User: What surface of the target, a DUF2442 domain-containing protein from Magnetospirillum sp. LM-5, does this nanobody cover?

Target: MCPQAVSEGDRAVAVSPAVRPATSWRIAAVRPLADYRIWVRFNDGREGVVDMADLVNSPEAGLFSSLTDTALFDRAFLLHGAVTWPNGLDLAPDALYDLLKGRTECRLSP

Starting binder: EVQLVESGGGVVQPGGSLRLSCVASRISLEHYIIAWYRQTPGNQRDWLATILEDGATFYADSVKGRFTVSRDNAKNTVYLQMNSLRPEDTALYYCRDLKGSYWGQGTLVTVSS

Reply: It covers a patch formed by the target's helical A71, L72 and R75, strand residue F77, and loop residues P86 and N87. From the binder's CDR2, F58 and L52 lie between helix and loop, D54 forms a salt bridge with R75, and T50 hydrogen-bonds to the P86 backbone. Binder I33, W47 and L98 meet F77, N87 and P86, respectively.

Numbering is sequential along each chain, not an antibody scheme. All structures and outcomes here are computed, not measured.

User: With the start as our incumbent, the best design so far, rate I33→M, F58→M and K99→Y together.

Reply: Very harmful, the predictions say. In the incumbent, I33 rests on target F77, F58 spans A71, L72, R75 and P86, and K99 grazes L79. The mutant cannot be placed reliably, so its contacts are unknown. Losing the F58 ring is a plausible cause, but the mutations are not separated.

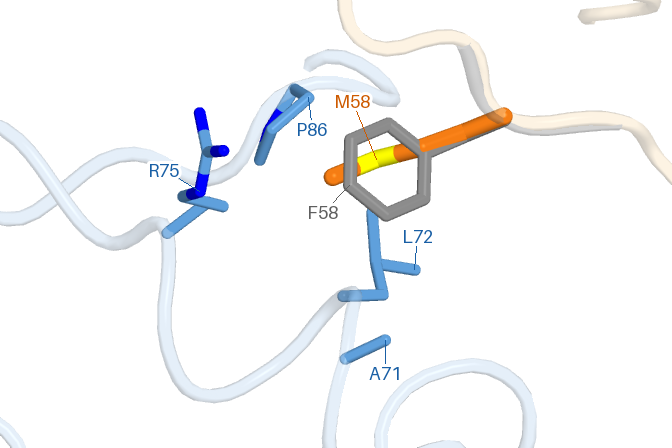
F58→M overlaid on the earlier pose, with the old side chain gray, the new one orange, and target A71, L72, R75 and P86 blue. These views use one predicted model apiece and draw its polar contacts as dashes; the text follows the consensus of the predictions, so the two can differ.

User: Does combining L52→I, D54→S and F58→Y improve binding, or is it a liability?

Reply: It's a serious predicted liability. All three original residues contact target R75, and serine cannot replace the charge of D54. With no dependable pose for the mutant, that lost salt bridge is only one suspect.

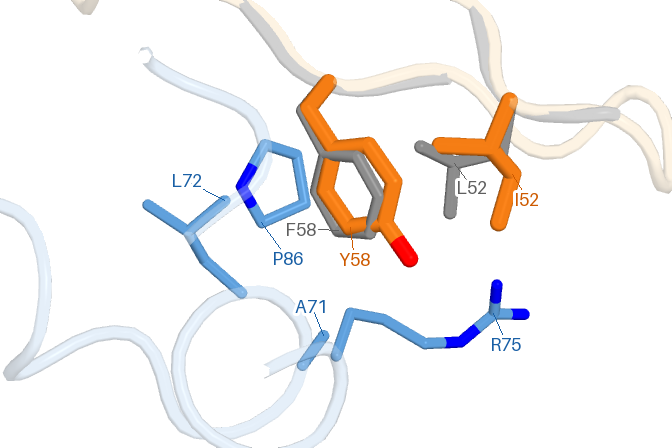
F58→Y and L52→I overlaid on the earlier pose, beside target A71, L72, R75 and P86.

User: Is binding diminished with F58→V alone?

Reply: Yes, predicted binding is diminished, and the pose becomes uncertain. Valine is hydrophobic too, but probably too short to reach from the target's helix to P86 as phenylalanine does.

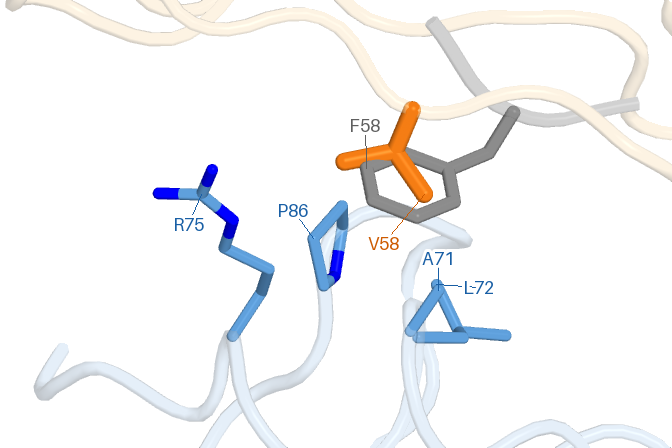
F58→V beside target A71, L72, R75 and P86.

User: Rate E53→P as a modification to the binder.

Reply: Beneficial, by prediction, and this mutant becomes the incumbent. Neither residue holds a steady target contact, though binder K99 now settles against target F77. Proline may stiffen CDR2 between the contacting L52 and D54, but the contacts at position 53 do not explain the gain.

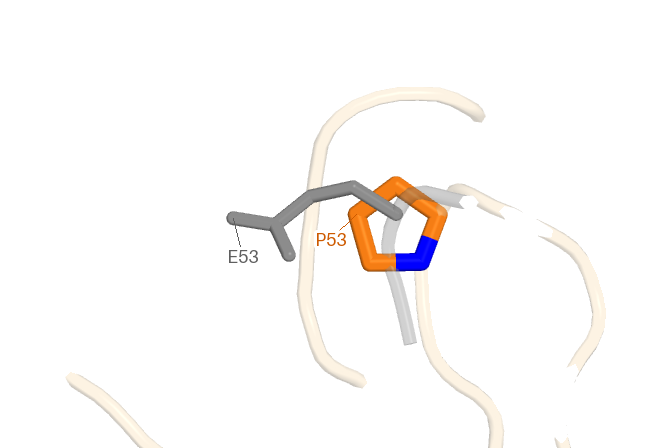
E53→P, with no target residue near enough to draw.

User: Does L52→E improve binding, or is it a liability?

Reply: It's predicted to be a major liability, leaving no trustworthy pose. Binder L52 lies against target R75 and P86. Glutamate could in principle pair with arginine, but this spot seems to need nonpolar contact with the proline ring and the arginine's hydrocarbon stem.

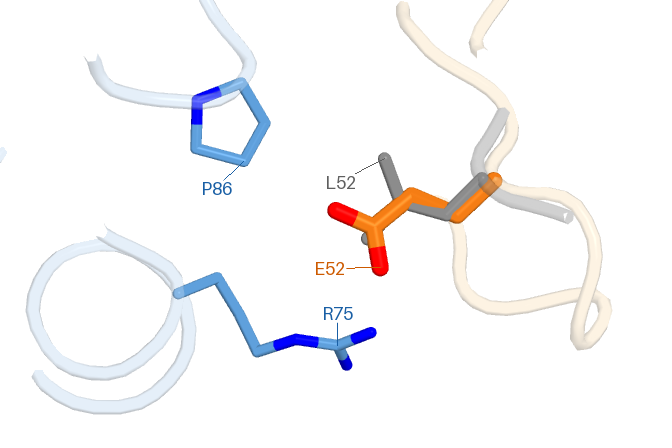
L52→E overlaid on the earlier pose, beside target R75 and P86.

User: Is binding diminished in the mutant with F58→V, L98→R and K99→N?

Reply: Yes, sharply, as modelled. Besides the F58 contacts, the incumbent has L98 against target P86 and G88, and K99 along F77 and L79. The mutant has no reliable placement. A charge beside the target's loop and shorter side chains elsewhere could each contribute.

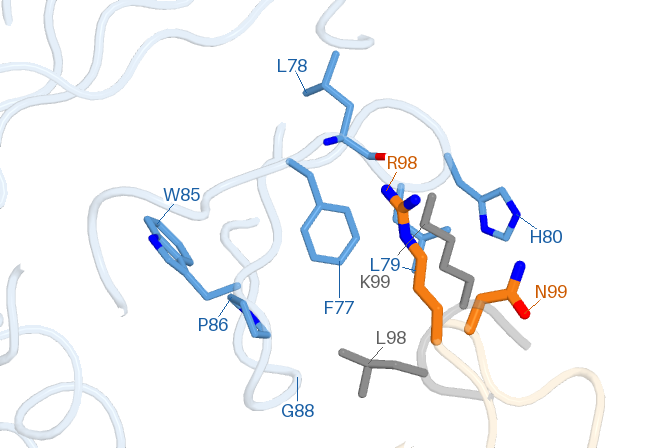
L98→R and K99→N overlaid on the earlier pose, near target residues including F77, L79, P86 and G88.

User: Rate F58→V by itself, now that P53 is present.

Reply: Very harmful, according to the prediction, again without a settled pose. P53 does not appear to make up for losing the ring's broad contact with target A71, L72, R75 and P86.

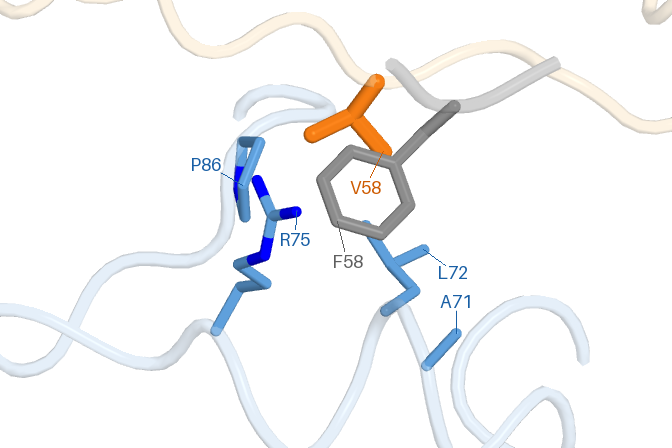
F58→V in the P53 binder, beside target A71, L72, R75 and P86.

User: Does K99→Y alone improve binding, or is it a liability?

Reply: It's a large computed liability. Binder K99 lies along both target F77 and L79, whereas tyrosine keeps only L79. In this setting, the rigid ring may follow the strand less well than lysine's flexible chain.

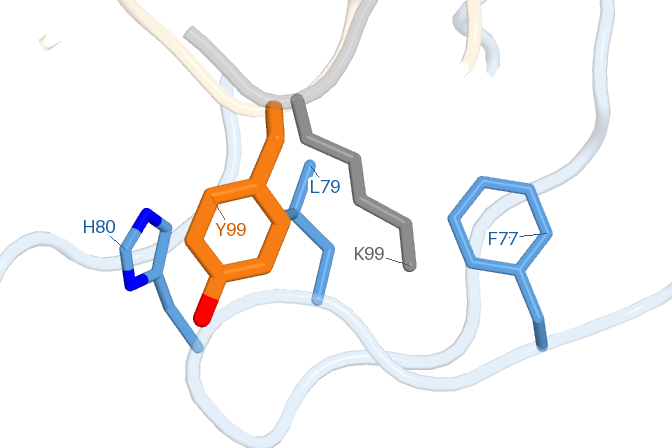
K99→Y beside target F77, L79 and H80.

User: Is binding diminished in the L52→F mutant?

Reply: Yes, it is expected to fall steeply, and no clear pose emerges. Phenylalanine keeps the position nonpolar, so its bulk or shape probably fails to fit where leucine meets target R75 and P86.

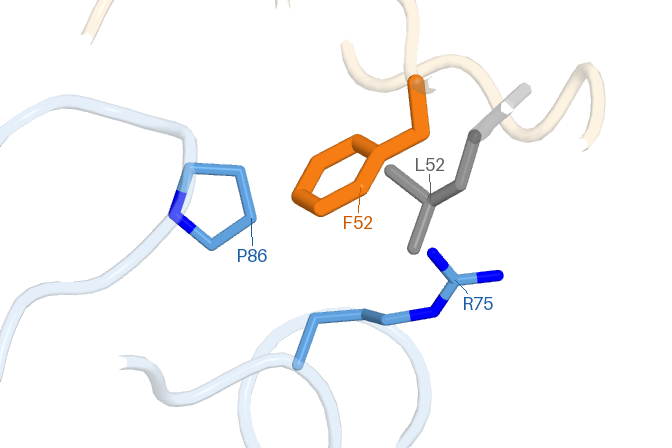
L52→F beside target R75 and P86.

User: Rate T50→S, A56→V and K99→Y together.

Reply: Beneficial, as predicted binding goes, and all three join P53 in the new incumbent. Binder S50 keeps the hydrogen bond to the target's P86 backbone but gives up threonine's packing there, while binder I33 gains contact with P86. V56 presses on target R75, which alanine only brushes, and Y99 rests on target F77.

Since K99→Y alone fares badly, the other two mutations appear to supply the benefit or help accommodate the tyrosine. Their separate shares are unknown.

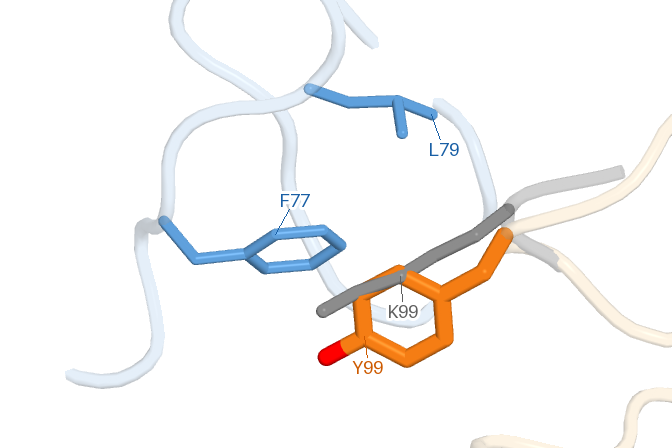
K99→Y in the triple mutant, beside target F77 and L79.

User: Does L52→I improve binding, or is it a liability?

Reply: It's a predicted liability. Isoleucine still meets target R75 and P86, so the contacts alone do not explain the drop. Branching nearer the backbone may fit less comfortably, consistent with a site that prefers leucine's particular shape.

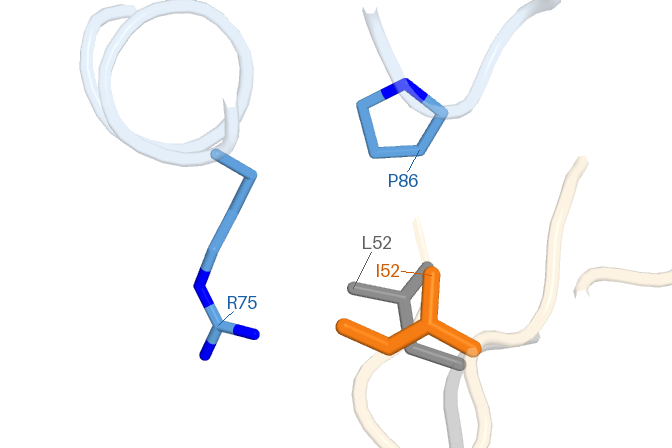
L52→I beside target R75 and P86.

User: Is binding diminished in the V56→L mutant?

Reply: Yes, modelled binding is diminished. Leucine is larger, yet only skims target R75 where valine sits snugly. Binder Y99 gains contact with target L79, but apparently not enough to compensate.

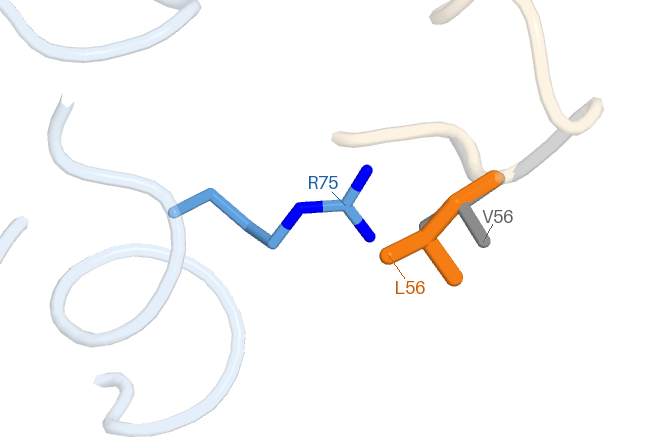
V56→L beside target R75.

User: Rate F58→Y on its own.

Reply: Very harmful, in the computed comparison. Tyrosine retains target A71, L72 and R75 and adds a hydrogen bond to R75, but loses P86. Binder L52 and V56 also lose their packing against R75. The hydroxyl may reposition that arginine, gaining a polar contact at the expense of the surrounding fit.

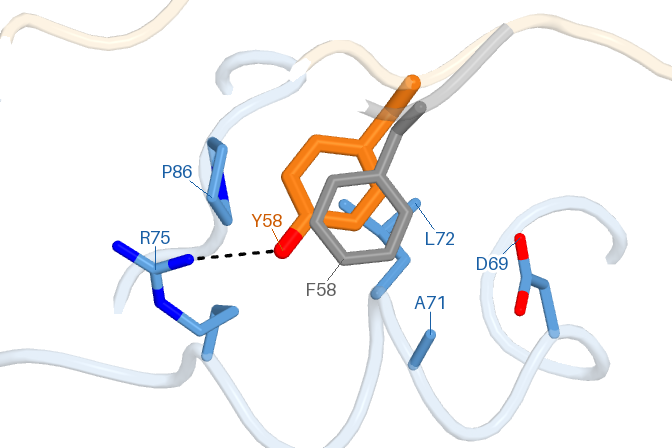
F58→Y beside target D69, A71, L72, R75 and P86.

User: Does F58→R improve binding, or is it a liability?

Reply: It's a severe liability by prediction, with no credible pose. It puts a positive charge where the ring covers the target's nonpolar A71, L72 and P86, and repulsion from target R75 may add to the cost.

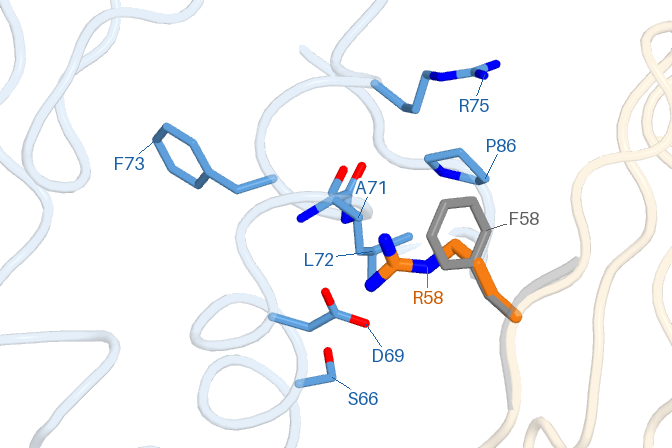
F58→R overlaid on the earlier pose, near target residues including D69, A71, L72, R75 and P86.

User: Is binding diminished in the Y99→I mutant?

Reply: No, it is predicted to be about the same, and the incumbent keeps Y99. Isoleucine preserves contact with target F77 and adds L79. An aromatic ring thus seems unnecessary here, and reaching L79 brings no evident advantage.

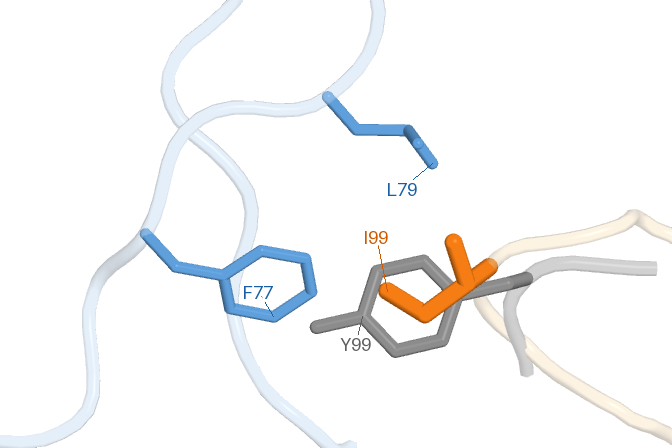
Y99→I beside target F77 and L79.

User: Rate S50→G, D54→G and L98→M together.

Reply: Expected to be very harmful, and the mutant's placement is unresolved. The glycines remove the hydroxyl available to the target's P86 backbone and the charge paired with R75, and may loosen CDR2. Methionine replaces the leucine against target P86 and G88. No single mutation can be blamed.

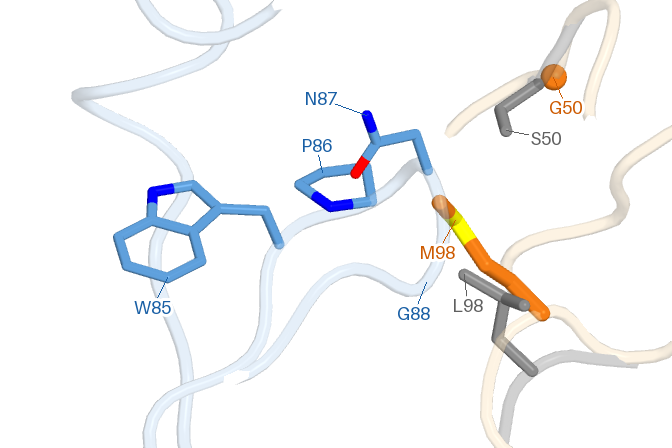
L98→M and S50→G overlaid on the earlier pose, beside target W85, P86, N87 and G88.

User: Does Y32→E improve binding, or is it a liability?

Reply: It improves predicted binding, so E32 enters the incumbent. Neither side chain at this CDR1 position touches the target consistently, leaving the gain unexplained by contacts. An indirect effect on the loop carrying binder I33 is possible.

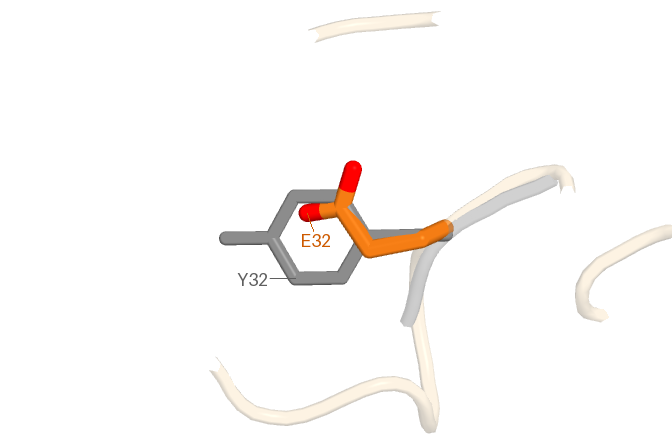
Y32→E, with no target residue near enough to draw.

User: Is binding diminished in the V56→M mutant?

Reply: No, computed binding is roughly unchanged, and V56 stays. Methionine lies against target R75 as valine does. Its flexible, unbranched chain may let it maintain the contact that leucine largely loses.

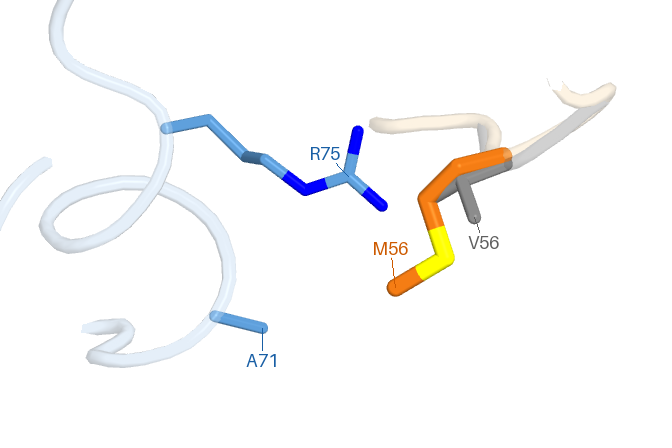
V56→M beside target A71 and R75.

User: Which design is best overall?

Reply: The incumbent carrying Y32→E, T50→S, E53→P, A56→V and K99→Y. It is predicted to bind far better than the start, with a confidently modelled interface.

Its sequence: EVQLVESGGGVVQPGGSLRLSCVASRISLEHEIIAWYRQTPGNQRDWLASILPDGVTFYADSVKGRFTVSRDNAKNTVYLQMNSLRPEDTALYYCRDLYGSYWGQGTLVTVSS

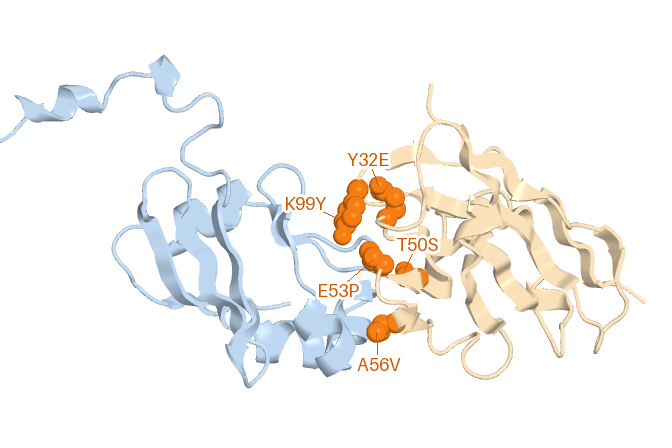
The whole final complex, with the target pale blue, the binder pale orange, and side chains that differ from the start as orange spheres.

User: What does this target want from a binder?

Reply: The predictions favor close nonpolar packing around target R75 and P86. The clearest preferences are binder F58, whose ring also covers A71 and L72, and binder L52; every replacement tried at either fares worse. At binder position 56, valine or methionine maintains contact with R75.

The favored design also has a salt bridge from D54 to target R75 and a hydrogen bond from S50 to the P86 backbone. Its I33 meets F77 and P86, and its L98 meets P86 and G88. These positions change only in combinations, so their individual needs are less certain. Binder framework residues Y37 and W47, neither varied, engage target N87 through a backbone hydrogen bond and packing, respectively.

At binder position 99, the predictions favor keeping contact with target F77, which tyrosine or isoleucine does alongside S50 and V56. They also favor binder P53 and E32, despite their lack of steady contacts. They argue against charge at 52 or 58, a bulkier or differently branched residue at 52, a shortened or hydroxylated one at 58, and leucine at 56.